# Side-chain replacements in a minibinder against a Thermotogota regulator

The target is a putative transcriptional regulator from Thermotogota, possibly a single domain of the full protein. Its binding site combines a helical surface with neighboring loops and strands.

Target sequence: MRNMRGSRMGMGRPWIELYLLLLIAEKPAHGYELSTRLEEFEVPIFSVGQMGNLYRVLSNIEEMGLITSEWDTEEAGPARKIYRITTPGLEYLKNAEMRIRRFRDNIDGFLKRIEQLKKV

Starting minibinder, 63 residues: MPSPERRAELYEEYRREKERIFDEFEEEEFRRGDSMTPEEETELYEKLARKLLRAYRRWLRAL

Folding the sequences together gives this model.
């Protein structure tokens, strides 16, 4: 896995990126807040070592131009980043919505066929 | 002041430094395992943030 480019391979990573983009689009957030809110989605793919993975994913989507960040180093307290969505990030979410709706329809179709197996 | 080519080199150096910092953090997280207290997790995150901020500031100064 580490040696693969992952350019066109469907992985759990795209889902984590989408969840993060959604949460940041709803309001600017620090990474700590995002980790807590991600647990609400019960995403199983990247459950281990979540803090390190989270910040690396955030760095990657920033490199893609989908979010921006500012260092919050004012006053007392630790250095931390606040993340904000960009226009390309909003467009990415809009395009993902269409793909997600198709995926949902495919899953619904699959479940209906399984349900047919239960009928006498 | 730096050329476009030099700015790209500096950014790539910064990017690689971030990768090393993330790798180091993840190794430490693995070494500590799932027995960390919330306080220990906070300390580890704060260490990560300080290293990332230092890398960011180093890059800015080189521009």
């Amino acid at each position: 896995m580490r040696n693969m480019r992952g350019s066109r391979m469907g992985m759990g990573r795209p889902w984590i990126e989408l969840y993060l983009l959604l949460l940041i689009a709803e309001k600017p957030a620090h990474g700590y807040e995002l980790s807590t809110r991600l647990e609400e989605f019960e995403v199983p793919i990247f459950s281990v070592g979540q803090m390190g993975n989270l910040y690396r994913v955030l760095s990657n989507i920033e490199e893609m131009g989908l979010i921006t960040s500012e260092w919050d180093t004012e006053e007392a307290g630790p250095a931390r980043k606040i993340y904000r969505i960009t226009t390309p990030g909003l467009e990415y979410l809009k395009n993902a919505e269409m793909r997600i709706r198709r995926f949902r329809d495919n899953i619904d179709g699959f479940l209906k066929r399984i349900e047919q197996l239960k009928k006498v | 002041m730096p050329s476009p080519e030099r700015r790209a080199e500096l950014y790539e150096e910064y990017r690689r430094e971030k990768e090393r910092i993330f790798d180091e953090f993840e190794e430490e997280e693995f070494r500590r395992g799932d027995s960390m207290t919330p306080e220990e997790e906070t300390e580890l995150y704060e260490k990560l943030a300080r290293k990332l901020l230092r890398a960011y500031r180093r890059w800015l100064r080189a521009l």

In the starting complex, binder helix 1 runs along the target from loop residue G49 through the helix bearing M51, G52, Y55, R56, S59 and E63. Binder helix 2 meets target Y55, strand residue W71 and loop residue P78.

All structures and binding outcomes here are computational estimates, and none has been measured. Each design is made from and compared with the parent sequence, meaning the best one so far.

## F22Q

Replacing binder F22 with glutamine in helix 1 sends computed binding sharply down. The phenylalanine lies against target Y55, R56 and S59, whereas the variant cannot be placed reliably on the target. A flexible, polar amide probably makes a poor substitute for the ring's broad packing surface.

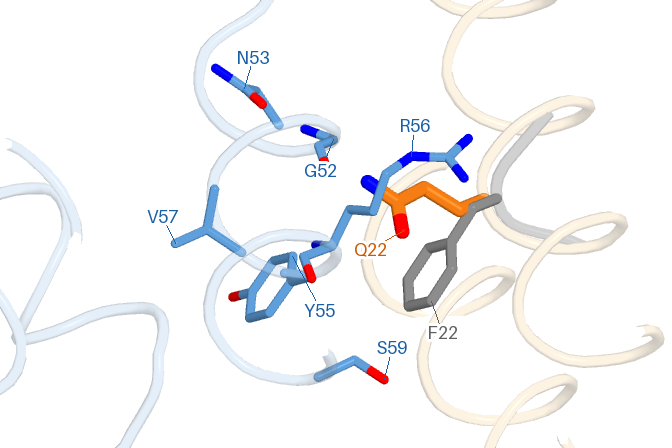
F22Q is overlaid on the parent's pose, with the old side chain gray, the new one orange and target residues, including Y55, R56 and S59, blue. The close-ups each come from a single predicted structure, whose polar contacts are dashed; some don't hold up in repeat predictions, and the text doesn't count them.

## Y56T

Predicted affinity is far lower with Y56T in binder helix 2. The tyrosine rests against target W71, and with threonine no dependable binding arrangement emerges. Threonine may be too short to reach the indole, and its branching near the backbone suits helices poorly.

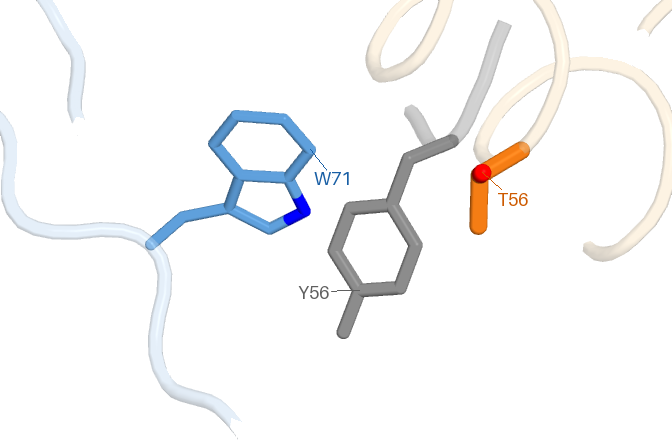
Y56T is shown beside target W71.

## E26N and Y45H

Together, E26N in binder helix 1 and Y45H in helix 2 raise computed binding. E26 forms a salt bridge with target R56; N26 instead lies against target Q50 and G52 and hydrogen bonds to N53 and the G52 backbone. Binder H45 keeps the tyrosine's packing against target Y55, adds a hydrogen bond to it and also meets target Y32.

Elsewhere, binder E19 gains packing against target R56, while binder K18 loses its salt bridge to target E63. The smaller polar side chains may fit more closely, but this design cannot apportion the credit. Both replacements are carried forward.

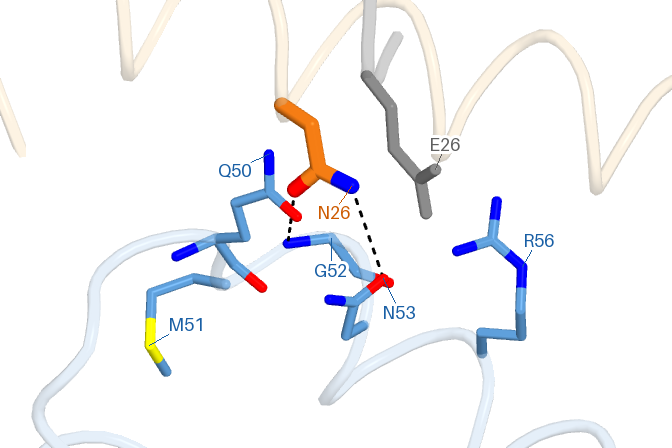
E26N is shown with target Q50, G52, N53 and R56.

## H45L

H45L in binder helix 2 is expected to hurt binding severely. Leucine has neither the ring that histidine sets against target Y32 and Y55 nor a nitrogen to hydrogen bond with Y55. Either loss could explain why the modelled complex becomes uncertain.

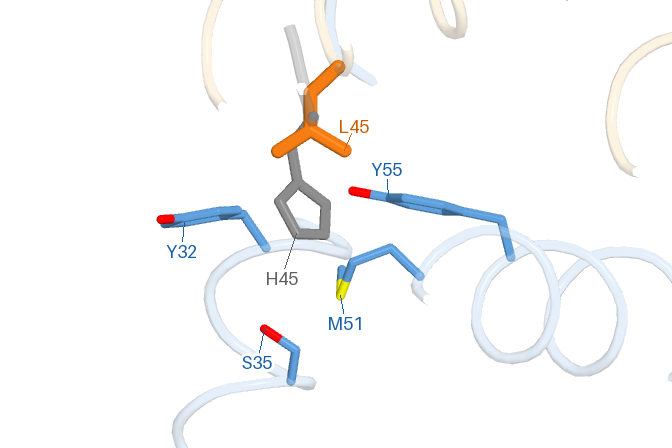
H45L appears among target Y32, S35, M51 and Y55.

## E46S

Computed binding goes down when binder E46, in helix 2, becomes serine. Both side chains touch target P78, so the contacts do not explain the decline. The missing negative charge is one possible cause.

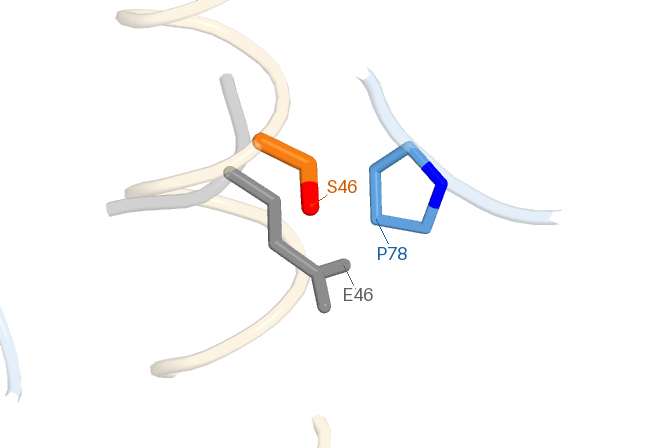
E46S is shown next to target P78.

## E46Y

The E46Y design also has lower predicted affinity. Tyrosine preserves the contact with target P78, and aromatic rings often pair well with proline, yet that packing apparently does not make up for losing glutamate.

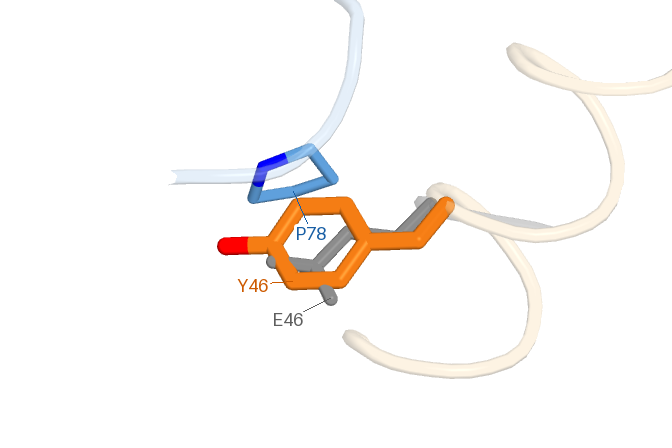
E46Y is drawn with target P78.

## E46L

With E46L, computed binding falls steeply. The binder no longer docks convincingly, so the fate of its contact with target P78 is unknown. Small, aromatic and aliphatic replacements all fare worse than glutamate, suggesting that its charge matters.

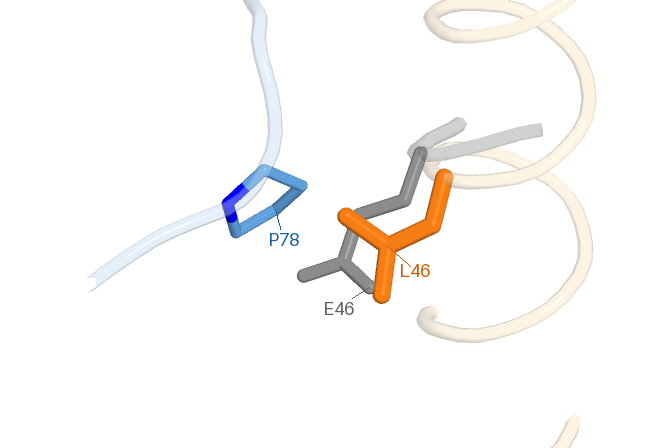
E46L appears alongside target P78.

## H45W

Tryptophan in place of binder H45 gives much lower predicted affinity. Histidine fits against target Y32 and Y55, while the variant has no trustworthy placement. The double ring may be difficult to accommodate in this parent sequence.

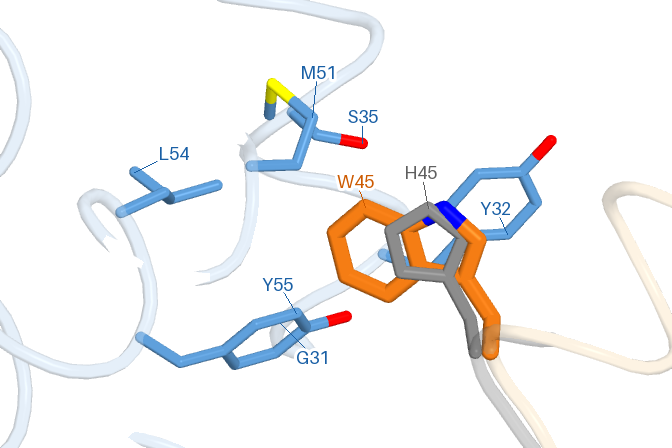
H45W is overlaid on the parent's pose near target Y32, S35, M51 and Y55.

## A49D

A49D in binder helix 2 is expected to help binding and joins the parent sequence. Alanine only grazes target W71 and A79; aspartate extends these marginal contacts to target Y55, R80 and K81. Binder N26 also gains a hydrogen bond to the target M51 backbone. A negative charge plausibly suits the two nearby basic residues, although no salt bridge is modelled.

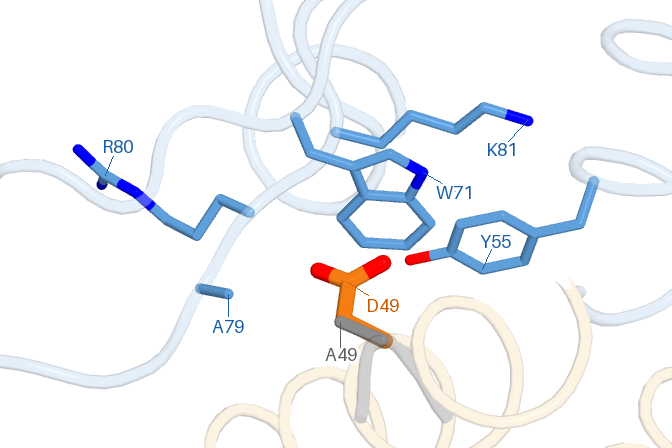
A49D is shown with target Y55, W71, A79, R80 and K81.

## H45W with D49 present

In the parent sequence carrying D49, H45W lowers computed binding. Tryptophan spreads beyond target Y32 and Y55 to G31, S35, M51 and L54, but lacks histidine's hydrogen bond to Y55. Binder D49 now hydrogen bonds to that tyrosine, binder L52 packs against it, and binder L44 meets target M51.

On helix 1, however, binder F25 loses contact with target M51 and G52, and binder N26 loses its bond to the M51 backbone. The added bulk seems to gain contacts for one helix at the other's expense.

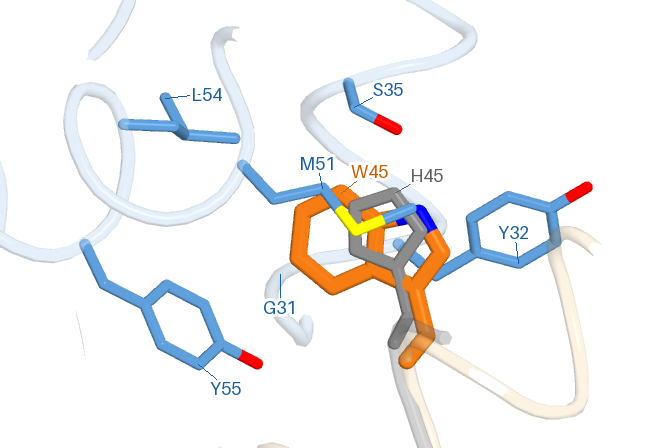
H45W is drawn among target G31, Y32, S35, M51, L54 and Y55.

## F25H

Predicted affinity drops with F25H in binder helix 1. Phenylalanine covers target M51 and G52, whereas histidine reaches only M51. Binder N26 loses its hydrogen bond to the target M51 backbone, although binder D49 gains packing against target W71. The methionine and glycine patch probably prefers the larger, nonpolar ring.

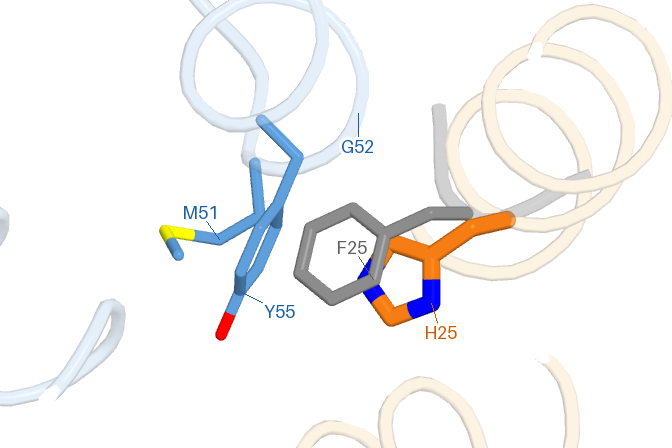
F25H appears beside target M51, G52 and Y55.

## F22H

Changing binder F22 to histidine causes a large fall in computed binding. The parent's phenyl ring spans target G52, Y55, R56 and S59, and the variant yields no reliable complex. Aromatic character alone seems insufficient when the ring is smaller and more polar.

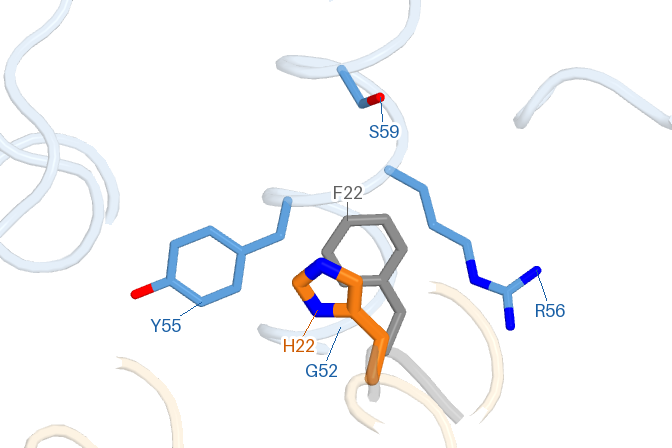
F22H is shown with target G52, Y55, R56 and S59.

## E29S

E29S in binder helix 1 leaves predicted affinity essentially unchanged and is not carried forward. Glutamate touches target G49 and M51 and hydrogen bonds to the Q50 and M51 backbone. Serine bonds to the target G49 backbone instead, and binder D49 gains packing against target W71. These gains may offset the losses.

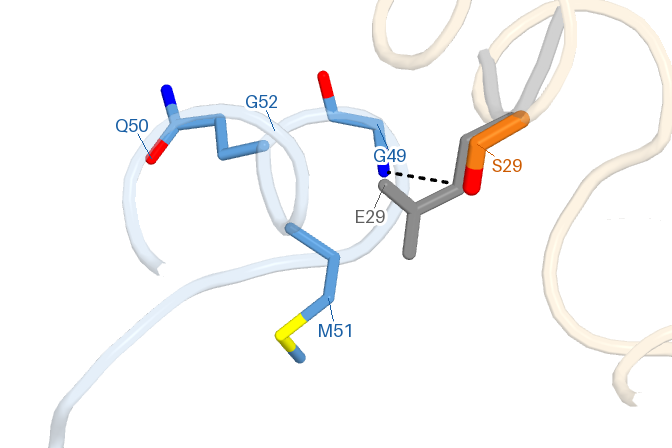
E29S is drawn near target G49, Q50, M51 and G52.

## H45R

Arginine at binder position 45 is expected to hurt binding. H45R retains contact with target Y32 but gives up both the packing and the hydrogen bond to target Y55, while binder F25 loses contact with target G52. The long, charged side chain apparently cannot engage both tyrosines as histidine does.

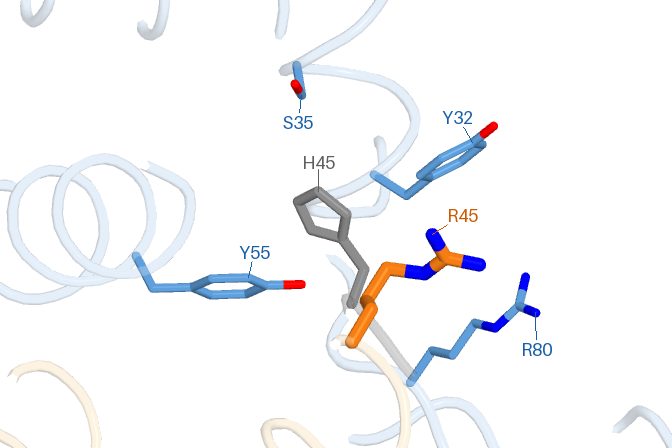
H45R appears with target Y32, S35, Y55 and R80.

## F22W

Computed binding goes far down with F22W. Where binder F22 sits over target G52, Y55, R56 and S59, tryptophan leaves the binding geometry unresolved. Taken with glutamine and histidine, this suggests a site that needs both the size and the nonpolar character of phenylalanine.

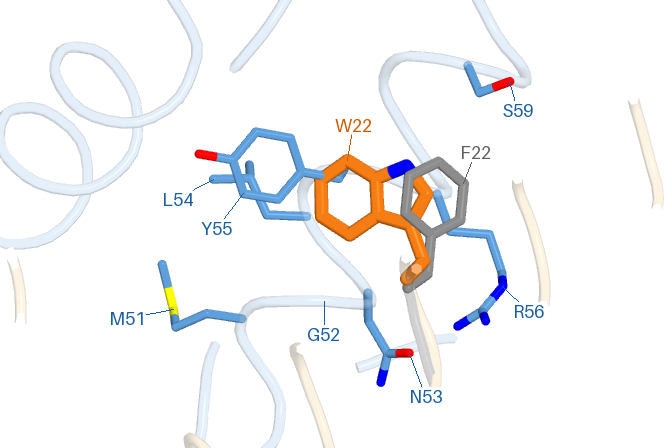
F22W is overlaid on the parent's pose near target G52, Y55, R56 and S59.

## H45Y

Restoring the starting tyrosine through H45Y makes predicted affinity much lower. Tyrosine contacts target Y32, M51 and Y55 but lacks histidine's hydrogen bond to Y55. Binder N26 and E29 also lose bonds to the backbone of target M51 and Q50, respectively. This reversal isolates a benefit of histidine, at least with binder N26 and D49 present.

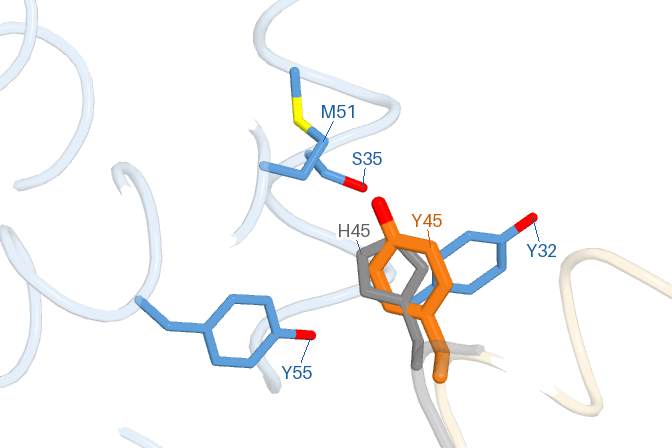
H45Y is shown among target Y32, S35, M51 and Y55.

## Y56E

Computed binding goes up with Y56E in binder helix 2, and this design becomes the parent sequence. Glutamate exchanges tyrosine's packing against target W71 for a hydrogen bond, and binder D49 now packs against the same indole. Unlike threonine, glutamate favors helices and probably has the reach to accept a bond from the indole NH.

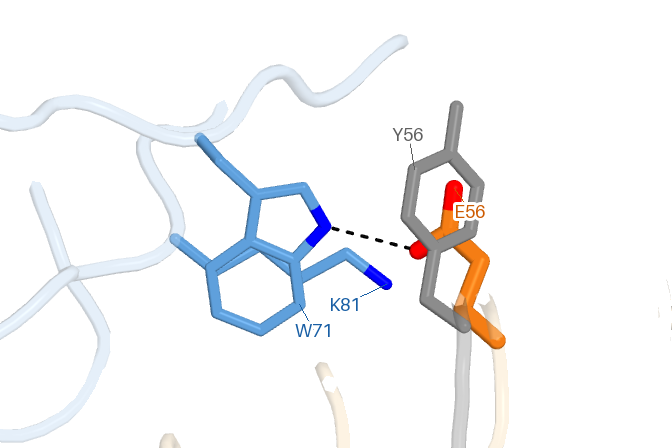
Y56E is drawn with target W71 and K81.

## L48I

The L48I replacement in binder helix 2 is expected to hurt binding greatly. Both isomers contact target Y55, but the binder adopts a different pose with isoleucine. Branching closer to the backbone may disturb the helix or its fit against the tyrosine.

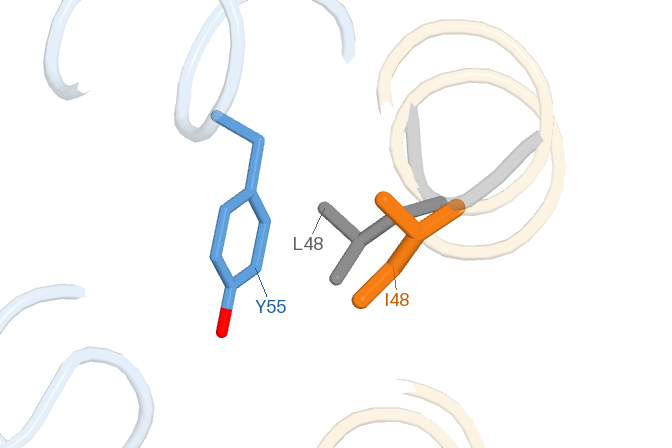
L48I appears beside target Y55, with the parent binder overlaid on the new pose.

## Y11F

Predicted affinity is higher with Y11F in binder helix 1, and the replacement is kept. The ring still lies against target E63 but loses its hydrogen bond, while binder R15 gains a salt bridge to that glutamate. Removing the hydroxyl may free the carboxylate for a charged partner.

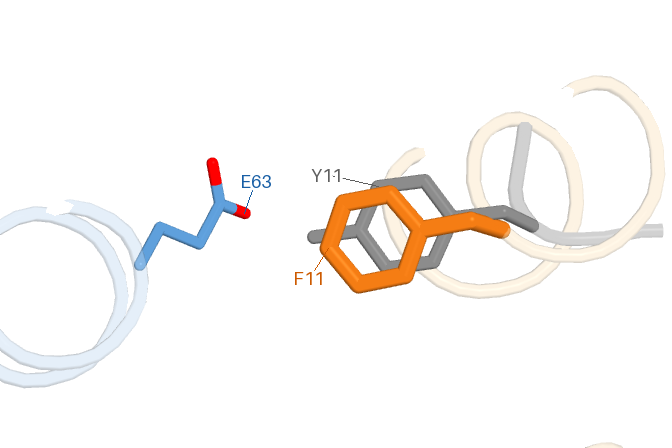
Y11F is shown next to target E63.

## The resulting design

The best design combines Y11F, E26N, Y45H, A49D and Y56E. Its predicted affinity is far higher than that of the starting sequence, and its interface is modelled with confidence.

Final sequence: MPSPERRAELFEEYRREKERIFDEFNEEEFRRGDSMTPEEETELHEKLDRKLLRAERRWLRAL

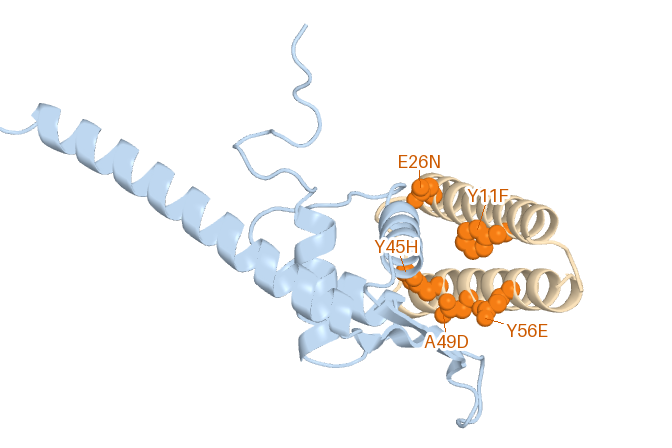
The whole final complex shows the target in pale blue and the binder in pale orange, with side chains that differ from the start as orange spheres.

## What this target wants from a binder

On binder helix 1, the predictions favor phenylalanines at 22 and 25, covering the target helix around G52. Beside them, binder N26 and E29 hydrogen bond to the target backbone from G49 to G52, although N26 is never tested alone and serine serves about equally at 29. Binder F11 and R15 engage target E63, while binder E19 and D23 form salt bridges with target R56.

On helix 2, they favor histidine at 45, packed against target Y32 and Y55 and hydrogen bonded to the latter, with leucine at 48. Acidic side chains are preferred at 46, 49 and 56. In the final model, binder E46 and E56 form salt bridges with target R80 and K81, respectively, and binder D49, L52, L53 and E56 all meet target W71.

The predictions disfavor polar or oversized replacements at binder position 22, histidine at 25, leucine or larger side chains at 45, loss of the charge at 46, and the beta-branched residues isoleucine at 48 and threonine at 56. Overall, they favor close fit and complementary charge over added bulk.